# Nanobody substitutions against a Cytophagales AIG2-like protein

The target is a gamma-glutamylcyclotransferase AIG2-like domain-containing protein from Cytophagales.

Target sequence: MLKNARVVKEGIWLNGFSLYSAGWYPLAVRDAAAKIIGDVVMVPDAIWPQLDAYEGEDYKRVYLEQEGVWIYLFRHDPTAFPKIAAGDWLTWWAQQ

Starting nanobody, numbered sequentially along the chain: EVQLVESGGGLVQAGGSLRLSCVASGIKFLSFLMAWYRQPPGNERDWVATIYKRLPFYADSVKGRFTVSRDNAKNTLYLQMNSLEPEDTATYYCWDGVRRIWGQGTLVTVSS

Every structure and binding outcome here comes from computation, and none has been measured.

## Histidine in place of Arg54

Q: What does histidine in place of the binder's Arg54, in CDR2, do?

A: It is predicted to be neutral, so the starting design remains the incumbent. Both residues rest against target Trp24 and form a backbone hydrogen bond to target Tyr54, a bond that needs no arginine side chain.

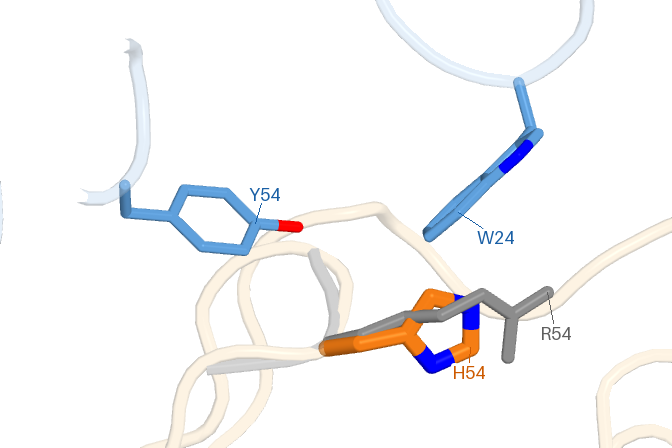
Histidine in place of Arg54 near Trp24 and Tyr54, with the old side chain gray, the new one orange and target residues blue. Each close-up shows one of several predicted models, with close polar atoms joined by dashes; the description keeps to bonds found in a majority of the models.

## Phenylalanine in place of Lys53

Q: And phenylalanine in place of Lys53, next door?

A: Computed binding goes down, and the incumbent stays. Lysine lies against target Trp24, Tyr25 and Tyr54 and forms a salt bridge with Glu55. The variant cannot be placed reliably, plausibly because a ring offers that carboxylate no charge.

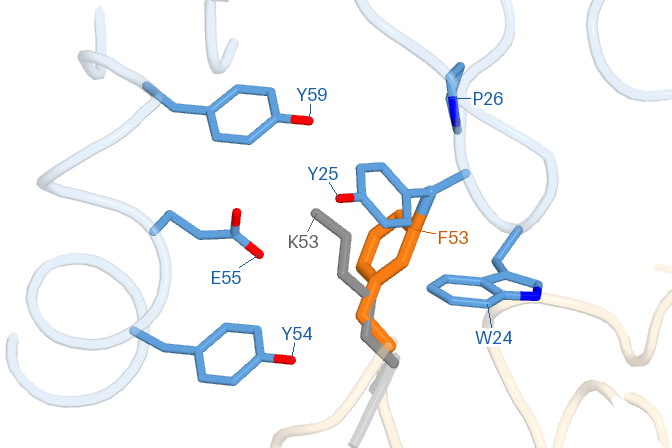
Phenylalanine in place of Lys53, with target Trp24, Tyr25, Tyr54 and Glu55.

## Leucine in place of Phe57

Q: How does leucine in place of Phe57, also in CDR2, fare?

A: Computed binding goes up, and this variant becomes the incumbent. Leucine keeps phenylalanine's contacts with the target's helical Ile47 and Gln50 but gives up Leu2. Binder Trp47 also leaves Leu2, while framework Tyr37 gains a hydrogen bond to the backbone of target Ala5. The smaller side chain may let the surfaces settle differently.

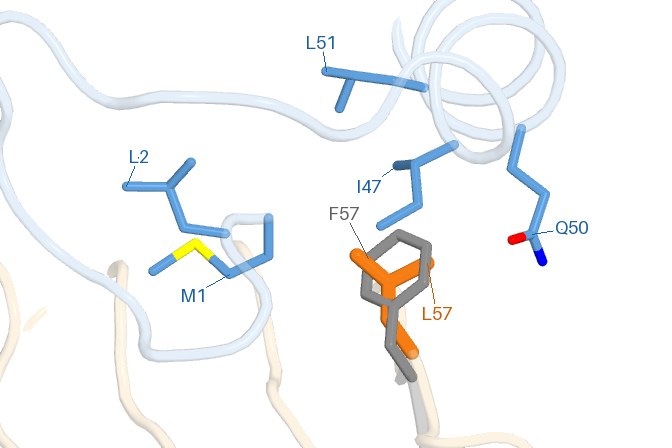
Leucine in place of Phe57, with target Leu2, Ile47 and Gln50.

## Tryptophan in place of Arg100

Q: What follows from tryptophan in place of Arg100, in CDR3?

A: The substitution is predicted to be deleterious and is dropped. Arginine forms salt bridges with target Glu10 and Asp39, whereas tryptophan touches only Val7, probably a poor exchange beside acidic residues. Binder Tyr37 also loses its hydrogen bond.

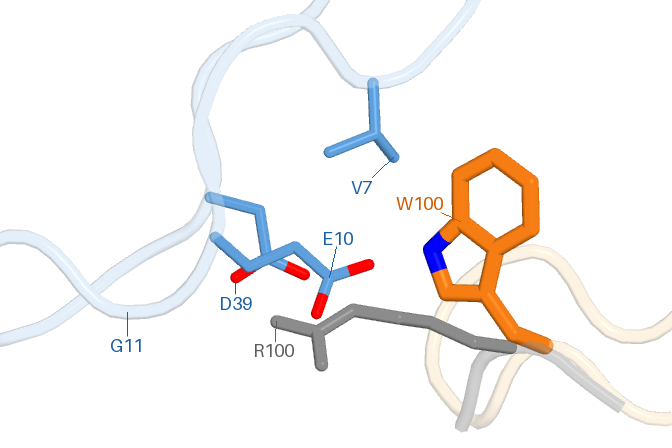
Tryptophan in place of Arg100, with target Val7, Glu10 and Asp39.

## Phenylalanine in place of Val98

Q: What about phenylalanine in place of Val98, in the same loop?

A: Computed binding falls steeply, and valine stays. It only grazes the target's helical Trp89 and Leu90, yet the larger residue leaves the complex unresolved. Light contact need not mean room for a ring.

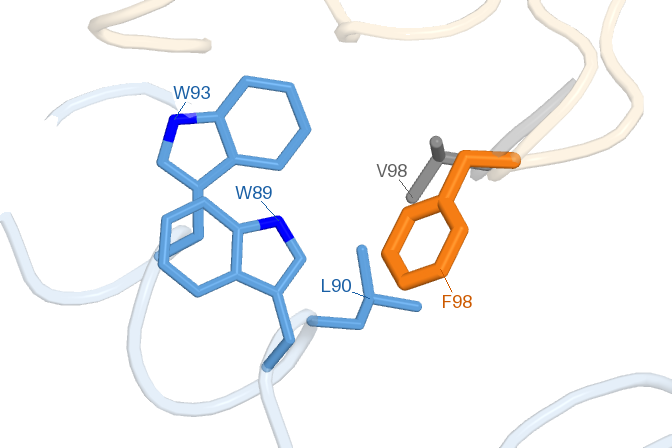
Phenylalanine in place of Val98, with target Trp89, Leu90 and Trp93.

## Isoleucine in place of Phe32

Q: In CDR1, what is the effect of isoleucine in place of Phe32?

A: It is predicted to be strongly deleterious and is discarded. Phenylalanine nestles against target Trp24, Tyr25 and Pro26, while isoleucine yields no dependable model. A flat aromatic face probably suits these rings better than a branched chain.

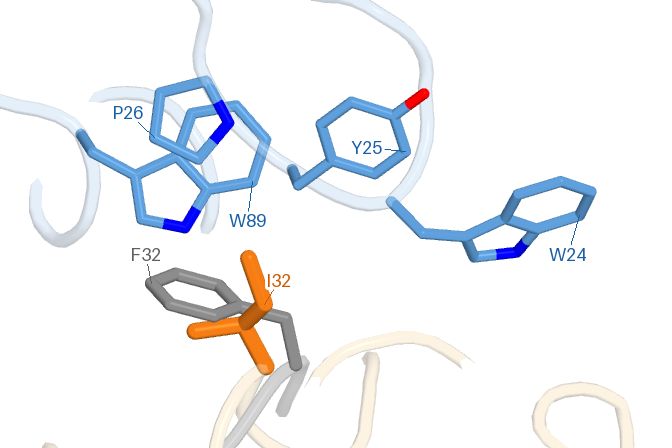
Isoleucine in place of Phe32, with target Trp24, Tyr25 and Pro26.

## Arginine in place of Lys53

Q: How does arginine in place of the binder's Lys53 compare?

A: Computed binding holds level, so lysine stays. Arginine reproduces the packing against target Trp24, Tyr25 and Tyr54 and the salt bridge with Glu55. Set beside the phenylalanine variant, this suggests a need for a long, positive side chain.

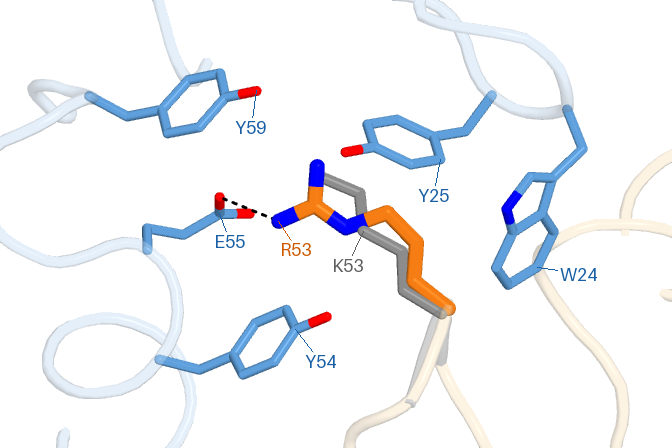
Arginine in place of Lys53, with target Trp24, Tyr25, Tyr54 and Glu55.

## Isoleucine in place of Leu57

Q: Does isoleucine in place of the binder's Leu57 matter?

A: The prediction is neutral, and leucine is retained. Isoleucine keeps target Ile47 but lets go of Gln50, which binder Leu55 picks up, perhaps compensating.

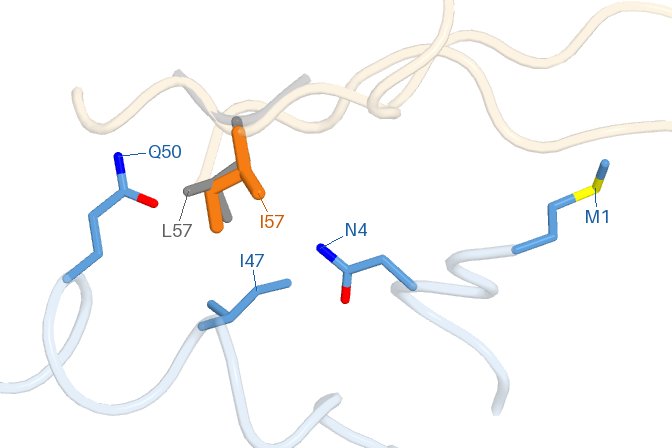
Isoleucine in place of Leu57, with target Ile47 and Gln50.

## Tyrosine in place of Leu55

Q: What happens with tyrosine in place of Leu55, in CDR2?

A: Computed binding goes down sharply, and the incumbent stands. Leucine sits against Leu51 and Tyr54 on a target helix. With tyrosine the docking is uncertain, possibly because the longer, rigid side chain fits poorly.

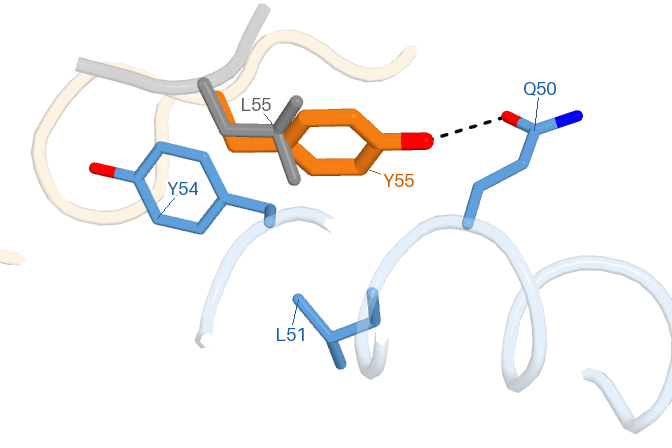
Tyrosine in place of Leu55, with target Gln50, Leu51 and Tyr54.

## Tyrosine in place of Leu57

Q: And tyrosine in place of the binder's Leu57?

A: This is predicted to be highly deleterious, so leucine remains. Its packing on target Ile47 and Gln50 gives way to an unsettled complex. Since phenylalanine does dock here, tyrosine's hydroxyl may add unwelcome length or polarity.

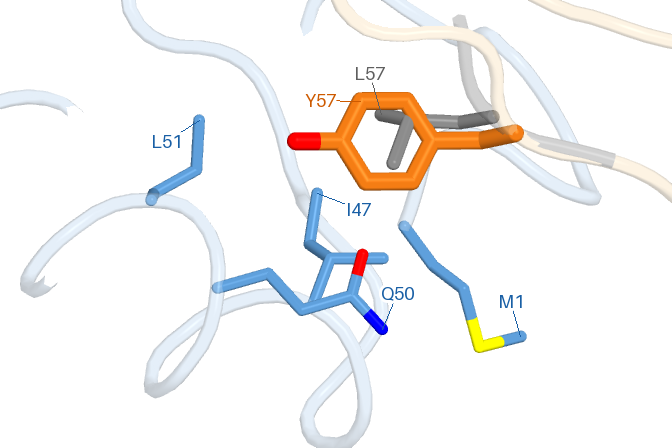
Tyrosine in place of Leu57, with target Ile47, Gln50 and Leu51.

## Isoleucine in place of Tyr52

Q: What comes of isoleucine in place of Tyr52, in CDR2?

A: Computed binding drops a long way, and the variant is set aside. Tyrosine lies along target Leu51, Tyr54 and Glu55 and hydrogen-bonds to that glutamate. Isoleucine has neither ring nor hydroxyl, which may explain why no reliable arrangement emerges.

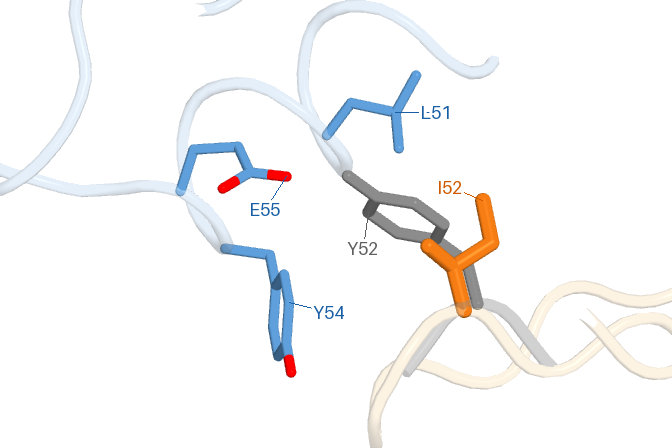
Isoleucine in place of Tyr52, with target Leu51, Tyr54 and Glu55.

## Leucine in place of Phe32

Q: How does leucine in place of the binder's Phe32 behave?

A: It is predicted to be severely deleterious, and phenylalanine stays. Like isoleucine, leucine finds no convincing fit at target Trp24, Tyr25 and Pro26. Hydrophobicity alone appears insufficient.

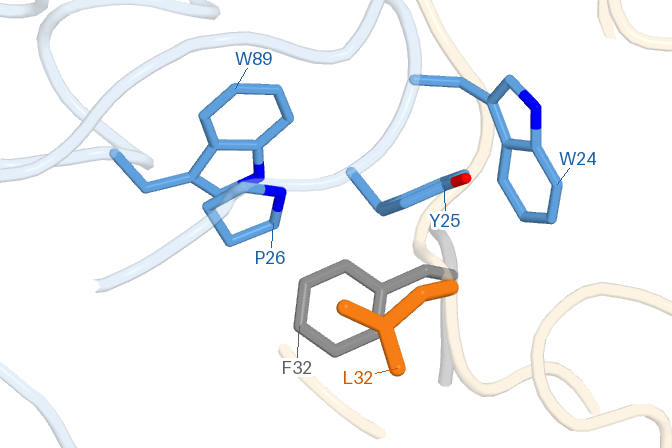
Leucine in place of Phe32, with target Trp24, Tyr25 and Pro26.

## Glutamine in place of Leu55

Q: What does glutamine in place of the binder's Leu55 bring?

A: Computed binding goes far down, leaving the incumbent unchanged. Leucine's contact with target Leu51 and Tyr54 is replaced by no trustworthy placement. Taken with tyrosine, this suggests a site for something compact and nonpolar.

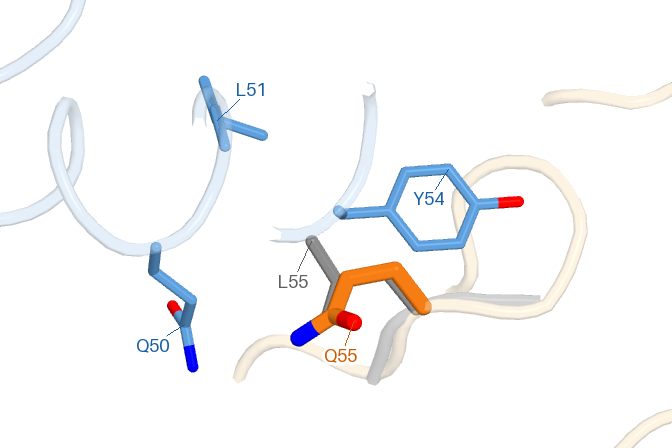
Glutamine in place of Leu55, with target Gln50, Leu51 and Tyr54.

## Proline in place of Leu57

Q: What about proline in place of the binder's Leu57?

A: The predicted effect is strongly deleterious, and proline is not kept. The model no longer settles on a binding mode. Proline may distort the backbone or fall short of target Ile47, which leucine, isoleucine and phenylalanine all reach.

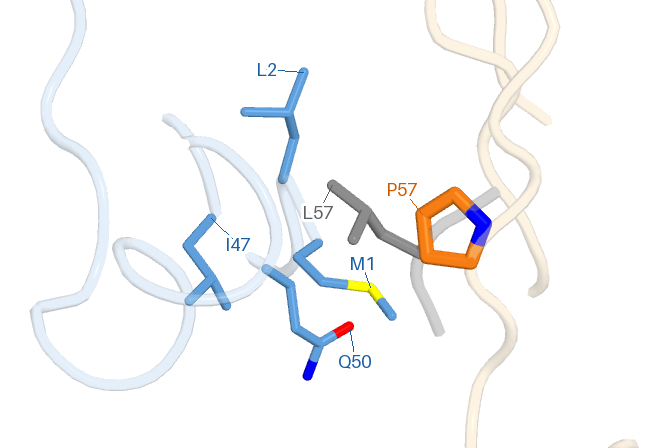
Proline in place of Leu57, with target Ile47 and Gln50.

## Lysine in place of Tyr52

Q: How does lysine in place of the binder's Tyr52 turn out?

A: Computed binding plunges, so tyrosine stays. Lysine could in principle pair with target Glu55, but the variant has no credible docked structure. As with isoleucine, the missing ring against target Leu51 and Tyr54 is a likely factor.

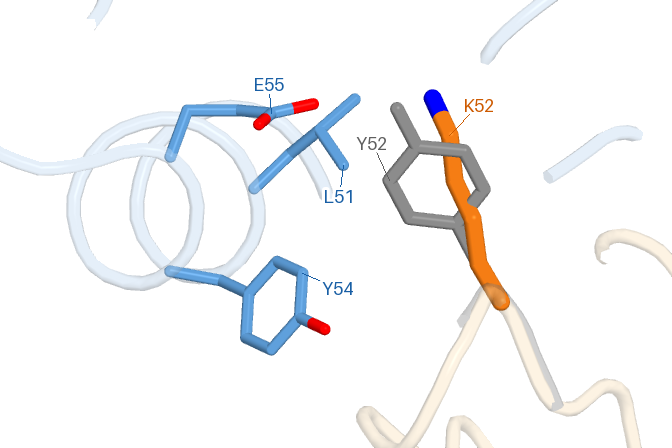
Lysine in place of Tyr52, laid onto the earlier design's pose, with target Leu51, Tyr54 and Glu55.

## Methionine in place of Thr50

Q: What is the result of methionine in place of Thr50, in CDR2?

A: It is predicted to be beneficial and gives the new incumbent. Threonine has no consistent target contact at this stage, while the longer methionine brushes target Ala5 and Val43. Binder Trp47 gains packing against target Ala5 and Pro44, so the benefit may be partly indirect.

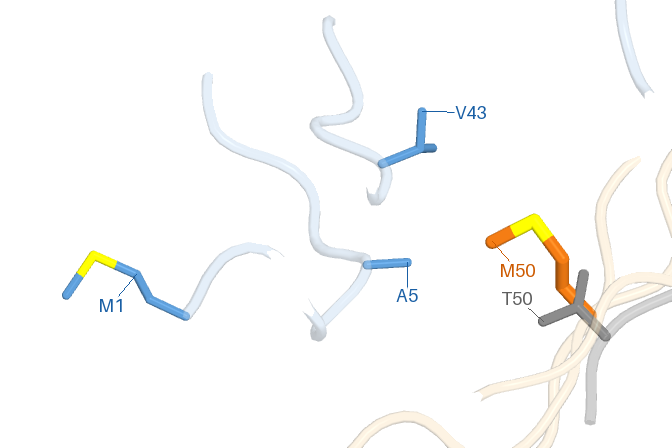
Methionine in place of Thr50, with target Ala5 and Val43.

## Histidine in place of Arg100

Q: What changes with histidine in place of the binder's Arg100?

A: Computed binding is essentially unchanged, and arginine is retained. Histidine lacks the salt bridges but touches target Val7, Glu10 and Asp39 and hydrogen-bonds to Asp39. Unlike tryptophan it still engages the acidic patch, so a polar partner seems enough.

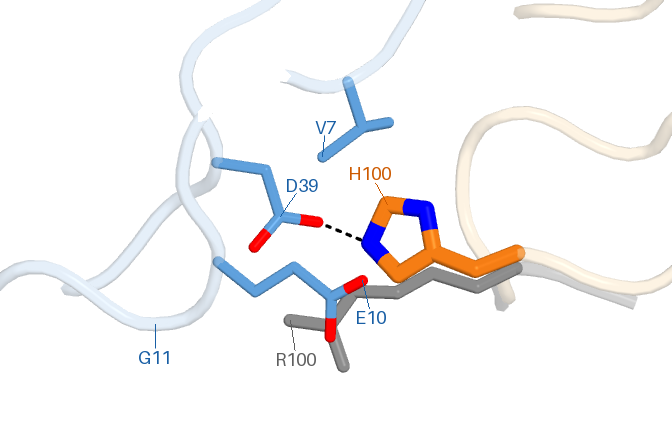
Histidine in place of Arg100, with target Val7, Glu10 and Asp39.

## Valine in place of Ile27

Q: What does valine in place of Ile27, in CDR1, do?

A: The substitution is predicted to be neutral and is not adopted. Neither residue makes lasting contact with the target, which fits the outcome.

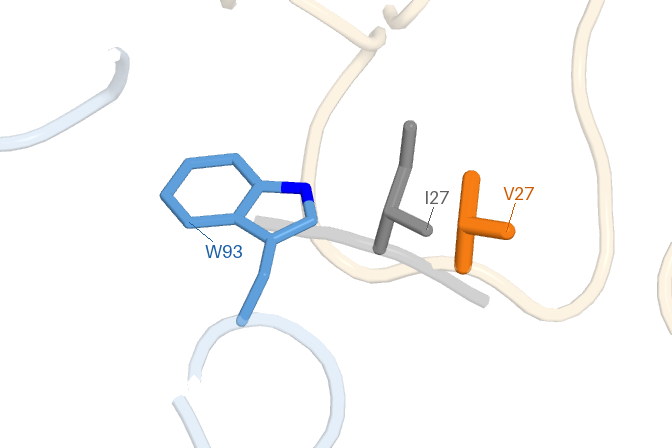
Valine in place of Ile27, with target Trp93.

## Arginine in place of Phe29

Q: And arginine in place of Phe29, also in CDR1?

A: Computed binding goes up greatly, making this the incumbent. In the preceding design phenylalanine touches only target Trp93, whereas arginine reaches Trp24 as well, possibly through cation–π attraction. Binder Ser31 gains a hydrogen bond to Trp93, and binder Val98 now rests against Trp89 and Trp93. Binder Arg100 loses its salt bridge with target Glu10 but keeps the one with Asp39.

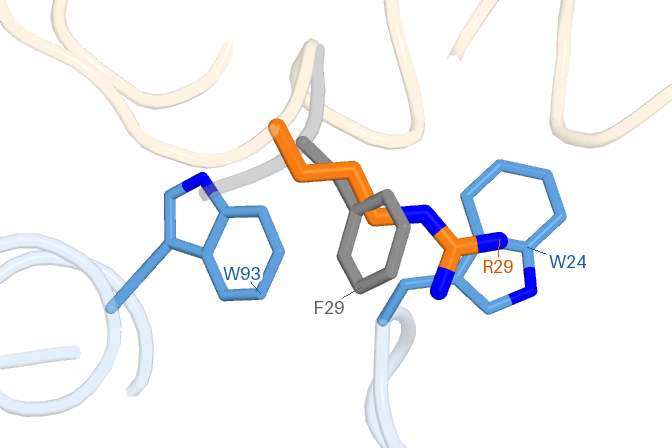
Arginine in place of Phe29, with target Trp24 and Trp93.

## What this target wants from a binder

The best design carries Arg29, Met50 and Leu57. Its interface is modelled with confidence, and its computed binding is far above that of the starting design.

Final sequence: EVQLVESGGGLVQAGGSLRLSCVASGIKRLSFLMAWYRQPPGNERDWVAMIYKRLPLYADSVKGRFTVSRDNAKNTLYLQMNSLEPEDTATYYCWDGVRRIWGQGTLVTVSS

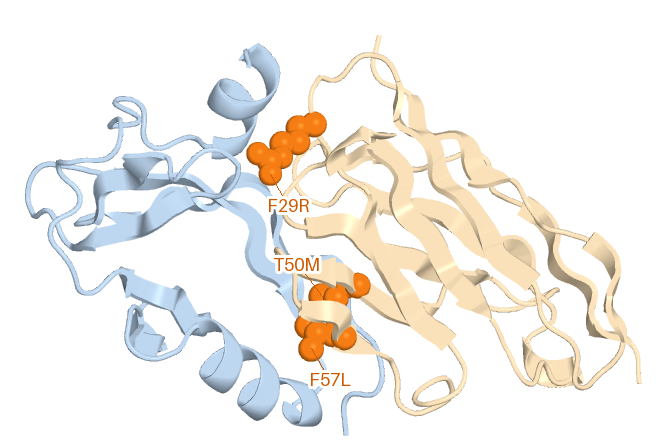
The final complex, with the target pale blue, the binder pale orange and side chains that differ from the start as orange spheres.

Against the target's aromatic surface around Trp24 and Trp93, the predictions favor arginine at binder position 29, phenylalanine at 32 and a small residue such as valine at 98. Along the target helix from Ile47 to Glu55, they favor tyrosine at binder position 52, lysine or arginine at 53, leucine at 55, and leucine or isoleucine at 57. Methionine is preferred to threonine at 50, and position 100 suits arginine or histidine, which can engage target Asp39. Binder positions 27 and 54 each tolerate the substitution tried.

The predictions argue against removing the ring at binder position 32 or 52, against the large aromatics tried at 53, 55, 57, 98 and 100, and against glutamine at 55 or proline at 57.